A phenylalanine with an aspartate close on either side in the sequence is the landmark of this site, offering a greasy ring in acidic surroundings. It belongs to a lipocalin-like domain-containing protein from Nonlabens, the target of a 78-residue helical minibinder. The structures here are models, so read every effect on binding as a prediction drawn from them.

Target sequence (possibly one domain of the protein): MKKITLLSFAIMSLFLFSCTEEDDDNGTTDPNELTMANFVGTYDVIAVNTSGSETDTFDGMTRTETFTQVGSDFNNVTFTFTDNGRVSTTGSFTTTTDYKDEGFEYTEVETNTLDLDGRYSLDGNSLILSENDGAITTIDNFSSEGFDLLFEINDIEDDYSFQAQGTYTLVRQ

Starting binder: MLSFFRKVIFSDRGIKSYFRFFEENLEKNGITDREELKEVAERFLQFLLKRFGLDEDDEQAIELREGLEEIVEEVLKK

Here is the predicted structure of the unmutated complex.
Amino acid sequence: MKKITLLSFAIMSLFLFSCTEEDDDNGTTDPNELTMANFVGTYDVIAVNTSGSETDTFDGMTRTETFTQVGSDFNNVTFTFTDNGRVSTTGSFTTTTDYKDEGFEYTEVETNTLDLDGRYSLDGNSLILSENDGAITTIDNFSSEGFDLLFEINDIEDDYSFQAQGTYTLVRQ
Amino acid sequence: MLSFFRKVIFSDRGIKSYFRFFEENLEKNGITDREELKEVAERFLQFLLKRFGLDEDDEQAIELREGLEEIVEEVLKK
């Protein structure tokens, strides 16, 4: 289409070519730009880090528990995003969760299997998941090599609150 | 039903923390009468079912009820 330059004679139909800044413009070919075309694919999960707190009130007594959670031993843990708006996960990994409740501290070590199979869409940096029941998910630091999947949960009811935030670190296969 | 991310956060051990909370509630309020213990246990069960999004006939809900009943019987032995 750049050949319309020919028109540029009389009218400067030429442009030619040039194309202008478009030929110089890194934005049109930037593989690090968060676009659907650049986003689609399969990513390995290489890190999971989560923290939060939970508060309950029952019969006038209050329980508050805080936690930090770290993933390890990633065994083929992936997210796959298709060009027709589907997301699925594979694999299992170990979570080590440290809990704290009024001076009592304890650690749980568990194996978790990712079990997501649904739809997704992008809205700017927002990742919208069909099975995300109250979580807000955001894409950060996107590049051709991967991205950070940030999540945030804030669930507040009478006599209950749960607040958590975390990051899944994803690297393109 | 819990969200994908929330499933990874919650462990089976989260239930243990709630059972400790129930025991502390019973101790602090000095509840030792069998009928009062059963009444509080039933209210605490409904509290847990709401937190975990469970119906009373779910397998996990049945396990929660059994766990609370064990705690009640332990209190009654004292």
């Amino acid at each position: 289409m750049k050949k319309i330059t020919l028109l540029s004679f009389a009218i400067m139909s030429l442009f030619l070519f040039s194309c202008t800044e478009e030929d110089d413009d890194n934005g049109t070919t930037d593989p690090n730009e968060l676009t659907m075309a650049n986003f689609v694919g399969t990513y390995d999960v290489i890190a999971v880090n989560t923290s939060g707190s939970e508060t309950d009130t029952f019969d006038g007594m209050t329980r508050t528990e805080t936690f930090t959670q770290v993933g390890s031993d990633f065994n083929n843990v992936t997210f796959t995003f298709t060009d027709n708006g589907r997301v699925s996960t594979t694999g299992s990994f170990t979570t080590t969760t440290d809990y704290k409740d009024e001076g009592f501290e304890y650690t749980e070590v568990e194996t978790n299997t990712l079990d997501l199979d649904g739809r997704y869409s992008l809205d700017g940096n927002s990742l919208i998941l069909s099975e995300n029941d109250g979580a807000i998910t955001t894409i950060d630091n996107f590049s051709s090599e991967g991205f950070d999947l940030l999540f945030e949960i804030n669930d507040i009811e009478d006599d209950y609150s749960f607040q958590a935030q975390g990051t899944y670190t994803l690297v393109r296969q | 039903m819990l969200s994908f991310f929330r499933k990874v956060i919650f462990s089976d051990r989260g239930i243990k923390s709630y059972f400790r909370f129930f025991e502390e509630n019973l101790e602090k309020n000095g509840i030792t009468d069998r009928e009062e213990l059963k009444e509080v246990a039933e209210r605490f069960l409904q509290f847990l079912l709401k937190r975990f999004g469970l119906d009373e006939d779910d397998e996990q809900a049945i396990e929660l009820r059994e766990g609370l009943e064990e705690i009640v019987e332990e209190v009654l032995k004292k």

That phenylalanine is the target's F58, and the binder's second and third helices gather around it. The first helix rests its F4, F5 and I9 on a largely hydrophobic surface that includes the target's F79, L149, F151 and F162. Every mutation is in the binder, and each variant is compared with the baseline, the best design up to that point.

Incorporating K28Y, in helix 2, is predicted to leave affinity about the same. The lysine leans on the target's M61, and the tyrosine does likewise. Either side chain seems to offer enough nonpolar surface for this methionine, so the starting design remains the baseline.

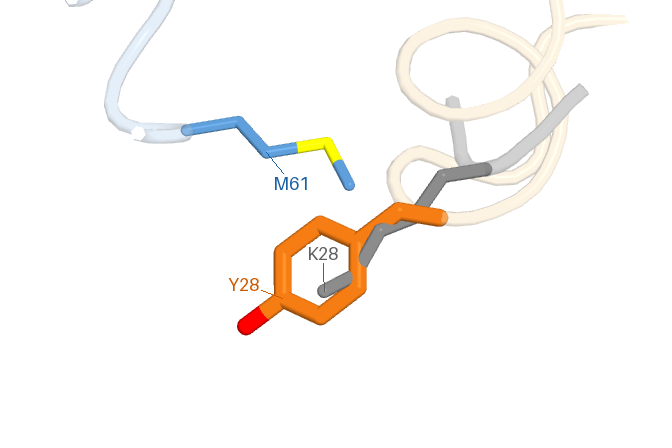
K28Y beside the target's M61, with the old side chain gray, the new one orange and target residues blue. These views use one predicted model apiece and draw its polar contacts as dashes; only those that persist from model to model count as bonds in the text.

The next variant pairs D12S with K16T, and the predicted verdict is stronger binding. In the loop after helix 1, D12 only grazes the target's E110, whereas serine nestles against Y99 and E108 and makes a backbone hydrogen bond to Y99. In helix 2, threonine reaches the target's F104, where lysine had no lasting partner. Removing a negative charge near glutamates plausibly helps, as may the new contact with a ring, but the effects cannot be separated. Both mutations enter the baseline.

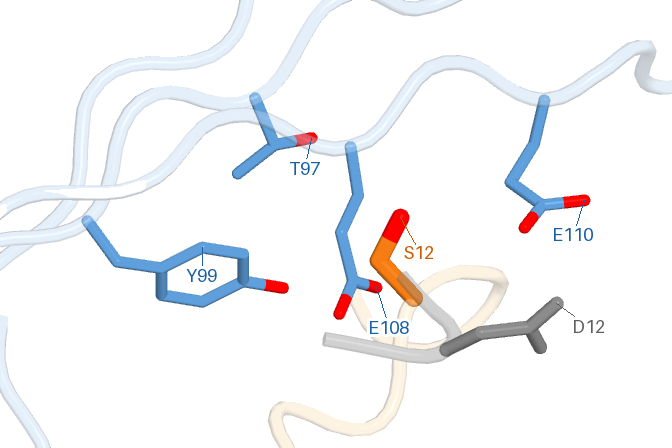
D12S among the target's T97, Y99, E108 and E110, with the old binder laid onto the new pose.

If F10H and S12V are introduced, the expected result is little change in binding. Histidine keeps the contact that F10, in helix 1, makes with the target's F162. Valine gives up serine's contacts with Y99 and E108 and settles against the target's E110. A different ring at 10 and another small residue at 12 appear tolerable together, and the baseline stands.

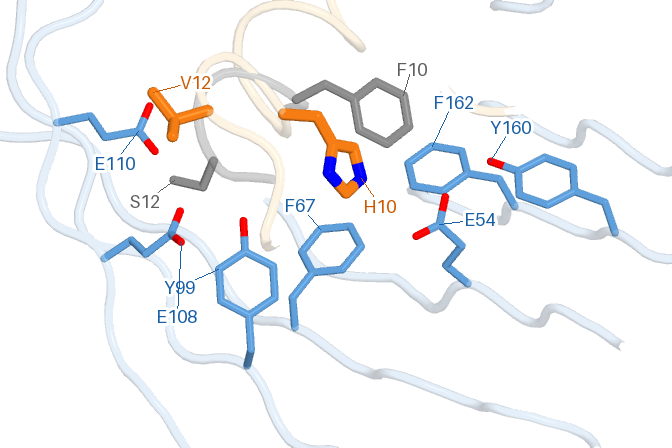
S12V and F10H with the target's Y99, E108, E110 and F162.

Consider F5Y, R6Q, V8Q and S17G, which together improve predicted binding. In helix 1, Y5 keeps the hydrophobic contacts with the target's L149, F151 and Y168 and adds A135. Q6 stays against I153 but lacks arginine's salt bridge to D155, while Q8 trades valine's backbone bond to Q69 for hydrogen bonds to N112. In helix 2, G17 exchanges serine's bonds to the target's R63, E65 and D101 for a backbone bond to Y106.

The binder's G14 and I15 also gain backbone bonds, to the target's Y99 and E108. Closer seating of this stretch may explain the gain, though no single mutation can claim it. All four are kept.

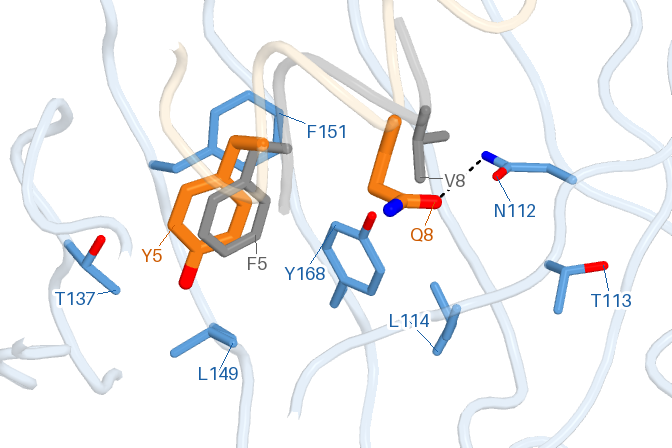
F5Y and V8Q with the target's N112, L114, T137, L149, F151 and Y168.

Here is the takeaway for N25V: modelled binding improves. Both side chains sit in helix 2 against the target's F58 and M61, so the partners are unchanged. The likely benefit is that valine covers these greasy groups without burying a polar amide. The binder's S11 also picks up the target's N112, and V25 joins the baseline.

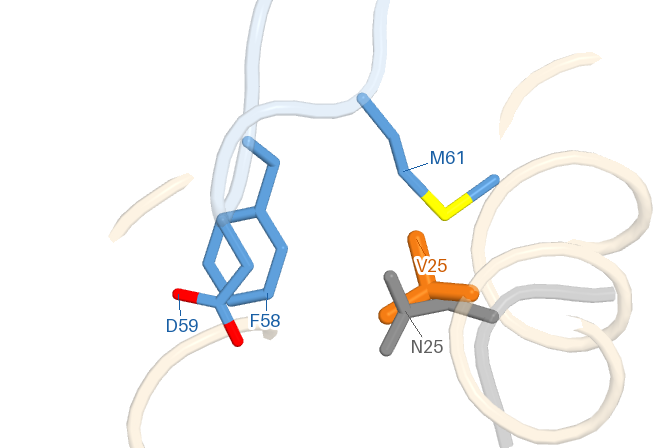
N25V beside the target's F58, D59 and M61.

The variant carrying M1L, Q6R, R13Q and R43Q is predicted to fall far short of the baseline. Position 1 merely brushes the target's D133 either way. R6 restores the salt bridge to D155 but leaves I153, Q13 loses the loop's backbone bond from that position to E108, and Q43, in helix 3, loses the salt bridge to D59. The binder's S12 also lets go of the target's T97. The damage cannot be assigned to one mutation, but a regained salt bridge evidently does not offset it.

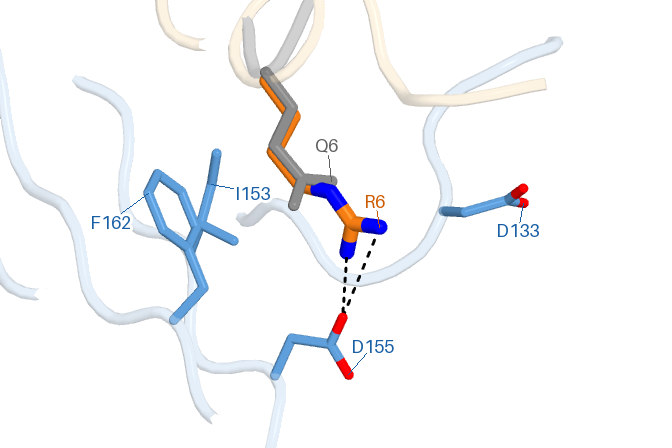
Q6R with the target's D133, I153, D155 and F162.

Incorporating T16P and F44Y is expected to reduce affinity. Proline keeps the target's Y106 but loses F104, and the neighboring binder residue I15 loses its backbone bond to E108. Proline restricts the backbone and has no amide hydrogen, which could disturb the start of helix 2. Y44, in helix 3, still meets the target's F58, but it may share the blame. Neither is kept.

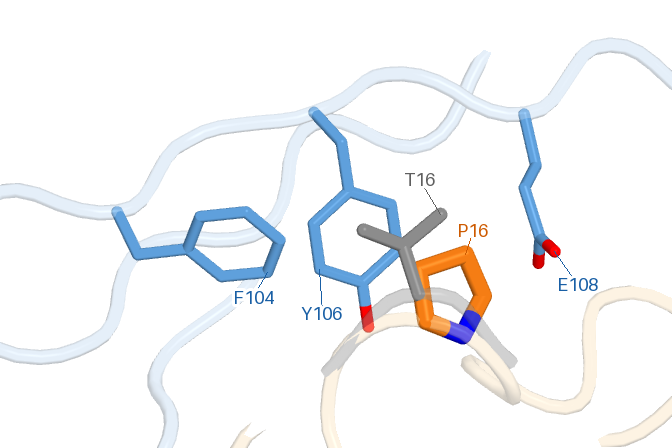
T16P near the target's F104, Y106 and E108.

For the combination of M1S, Y5W, G14P and T16R, the computed verdict is much weaker binding. S1 has no steady partner. Tryptophan keeps much of tyrosine's pocket, reaching the target's I153 while leaving L129 and A135. P14 forfeits glycine's backbone bonds to Y99, Y106 and E108, and R16 abandons the rings of F104 and Y106 for a salt bridge to E108. Disruption of the loop is a reasonable suspect, although the larger ring at 5 is not cleared.

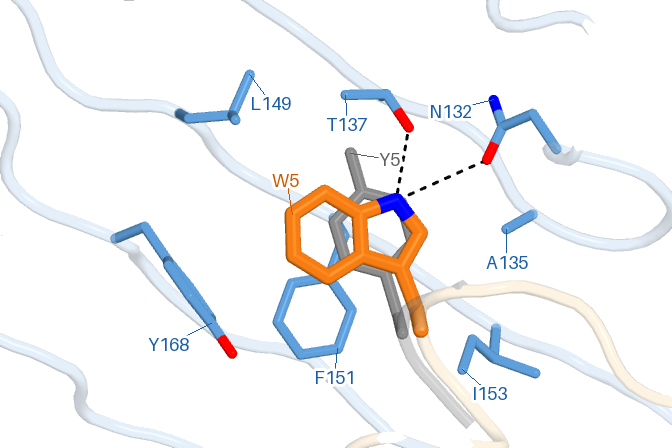
Y5W among the target's A135, T137, L149, F151, I153 and Y168.

If S3N, Q6R, R13E and R20Y are introduced, binding is predicted to suffer. Near the N-terminus, N3 bonds to the target's D133 instead of touching N132. R6 again swaps I153 for D155, and Y20 keeps arginine's contact with F104 from helix 2. E13 loses the backbone bond to the target's E108 and brings a like charge close to it, which probably repels. The whole pose shifts, pulling the binder's F4 away from F79 and L116. The baseline is unchanged.

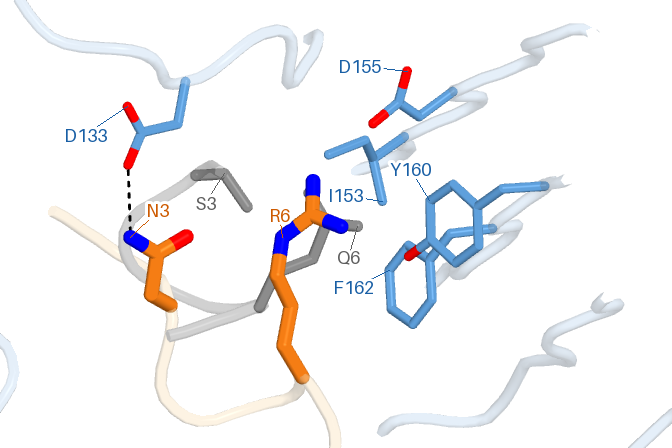
Q6R and S3N with the target's D133, I153, D155 and F162, with the old binder laid onto the new pose.

Consider S12H, which worsens binding in the model. In the current baseline, the serine hydroxyl bonds to the target's T97, Y99 and E108, whereas histidine retains only the backbone bond to Y99. Since valine was tolerated in an earlier pairing, bulk may matter here as much as the missing hydroxyl. Serine stays.

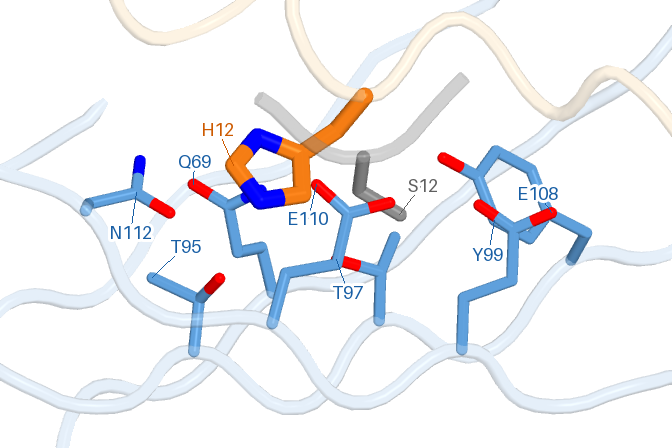
S12H among the target's T97, Y99, E108 and E110.

The takeaway for S11F is that predicted binding deteriorates sharply. Serine, at the end of helix 1, fits against the target's N112, while phenylalanine just skims E110. Along the helix, the binder's Y5 and I9 lose their bonds to the target's T137 and Q69. A large nonpolar ring apparently cannot settle in this polar spot and unseats its neighbors.

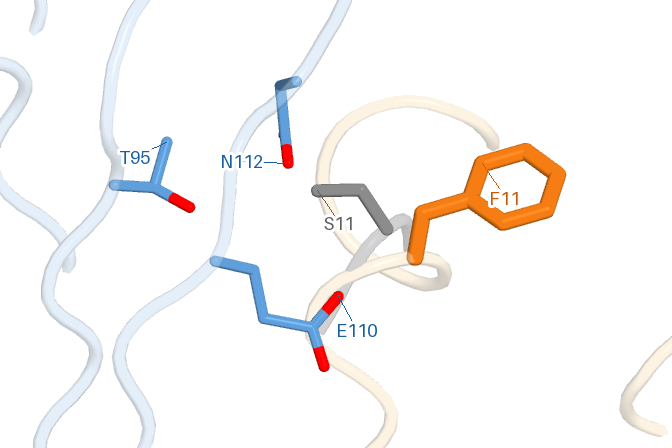
S11F near the target's T95, E110 and N112.

The S11N variant's predicted binding parallels the baseline. Asparagine keeps the contact with the target's N112 and adds hydrogen bonds to it and to the backbone of T111. A modest polar side chain seems to suit the position, but new hydrogen bonds must repay the cost of displacing water and need not bring a net gain. S11 is retained.

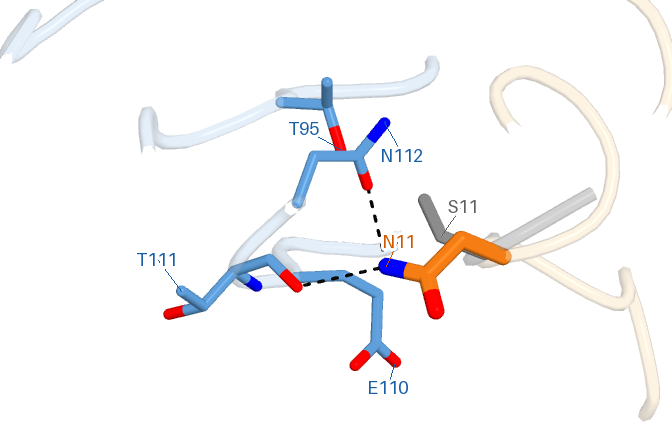
S11N with the target's E110, T111 and N112.

Incorporating R13K and R20E is predicted to cut affinity severely. Lysine forms salt bridges with the target's E54 and E65, but it comes close to the positive R63, and the backbone bond to E108 disappears. E20 still touches F104, while adding negative charge against an acidic target. Either a displaced loop or the charge reversal could be responsible, and both mutations are dropped.

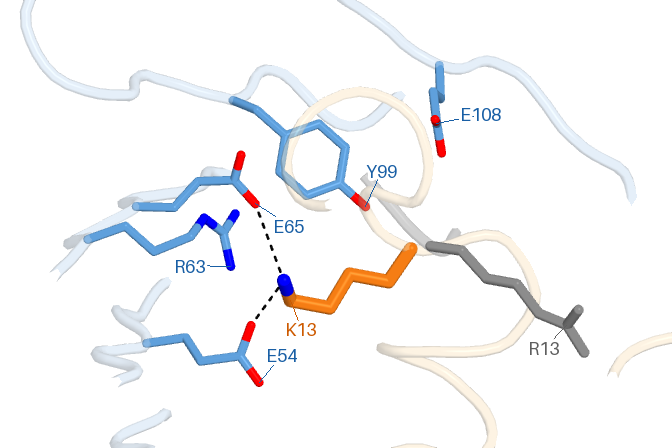
R13K among the target's E54, R63, E65 and E108.

With S12K, G17N, F44V and R51W together, the predicted verdict is far poorer binding. The model cannot place this binder reliably, so there are no new contacts to interpret. At stake are the bonds from S12 and G17 around the target's Y99 and Y106, the contact of F44 with F58, and the salt bridge from R51, in helix 3, to D56. Which loss matters most is unknown.

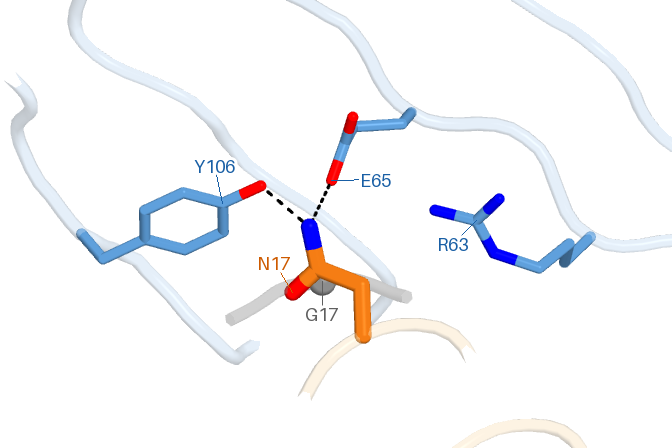
G17N with the target's R63, E65 and Y106.

If R13M and R51H are introduced, the expected result is improved binding. Methionine preserves the backbone bond to the target's E108, suggesting that position 13 needs no positive charge. Histidine gives up arginine's links to D56 and the D159 backbone, stays against Y160 and bonds to E54. The binder's Y18 and F47 gain contacts with the target's E54 and D159, perhaps because the shorter side chain leaves them room. The pair shares the credit and enters the baseline.

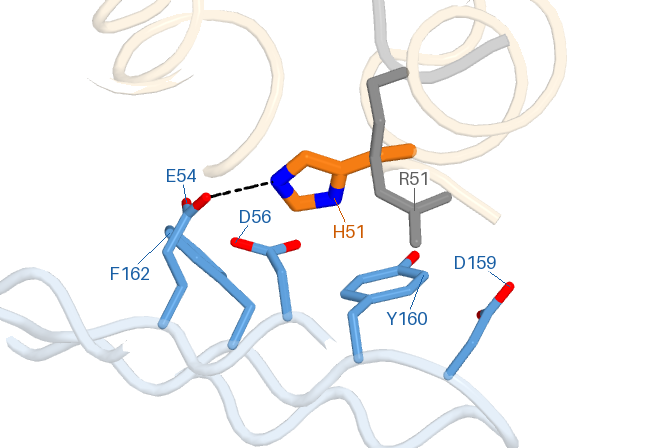
R51H with the target's E54, D56, D159 and Y160.

Consider R20M with F44A, which greatly weakens modelled binding. M20 still touches the target's F104 and A44 still touches F58, yet the binder's S12 loses bonds to T97 and Y99. Shrinking a phenylalanine to alanine could leave a hollow and loosen the helices, though the lost charge at 20 may contribute too. Neither is kept.

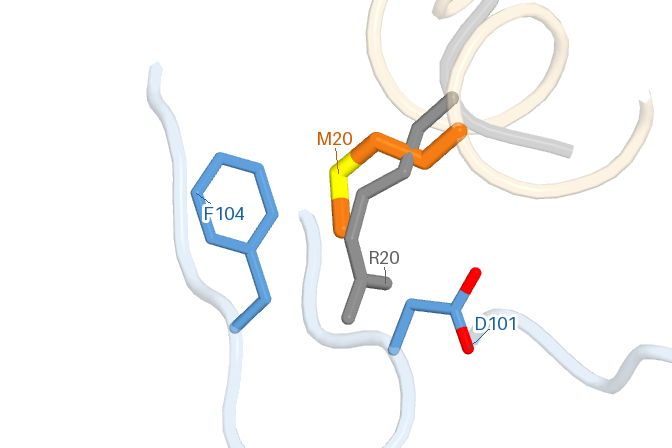
R20M beside the target's D101 and F104.

For H51N, the takeaway is that predicted binding holds about steady. Asparagine stays against the target's Y160 but lacks histidine's hydrogen bond to E54, so that bond is probably dispensable. The baseline keeps H51.

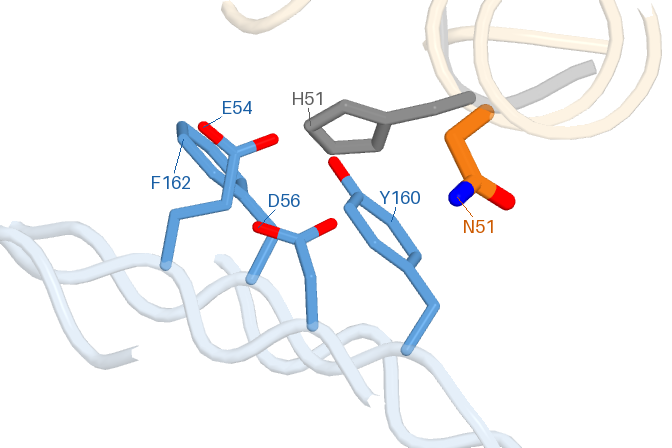
H51N with the target's E54, D56, Y160 and F162.

The F44Y variant is predicted to bind far more weakly than the baseline. Both rings touch the target's F58, so the local contact does not explain the drop. Elsewhere, the binder's Y18 loses its bond to D56, and Q8 and S11 lose close contact with N112. The added hydroxyl may be hard to accommodate between the helices. F44 stays.

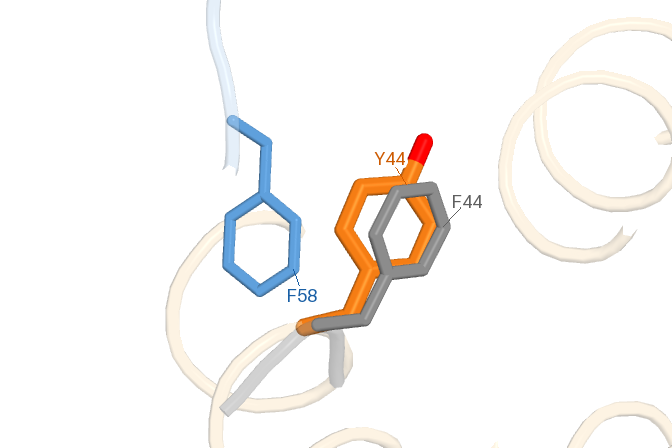
F44Y beside the target's F58.

The best design overall carries F5Y, R6Q, V8Q, D12S, R13M, K16T, S17G, N25V and R51H. Its modelled interface is confident, and its predicted binding is far better than that of the starting design.

Final binder: MLSFYQKQIFSSMGITGYFRFFEEVLEKNGITDREELKEVAERFLQFLLKHFGLDEDDEQAIELREGLEEIVEEVLKK

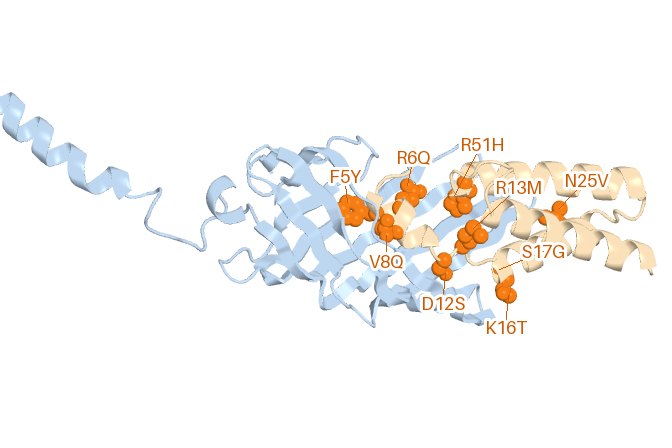
The final complex, with the target pale blue, the binder pale orange and side chains that differ from the start as orange spheres.

The predictions favor a binder that covers two hydrophobic patches and fits closely against the strands between them. Around the target's F58 and M61, the binder uses F21, V25, F44 and F47. Valine beats asparagine at 25, and every variant replacing F44 fares worse. On the other patch, the binder's F4, Y5, I9 and F10 supply aromatic and branched side chains to the target's F79, L149, F151, F162 and Y168.

Between these patches, the models favor a small or modest polar residue at binder position 11 and a compact one at 12. They also favor a backbone from 13 to 17 that can bond to the target's Y99, Y106 and E108. The best design achieves this with G14, T16 and G17, although those positions were only changed in combinations. At 51, histidine and asparagine serve about equally against the target's Y160.

The predictions argue against bulk at 11 or 12 and a hydroxyl on the ring at 44, and less conclusively against proline at 14 or 16 and acidic residues at 13 or 20. Although this target is acidic, extra salt bridges do not reliably improve predicted binding, and the models favor preserving the close fit over adding charge.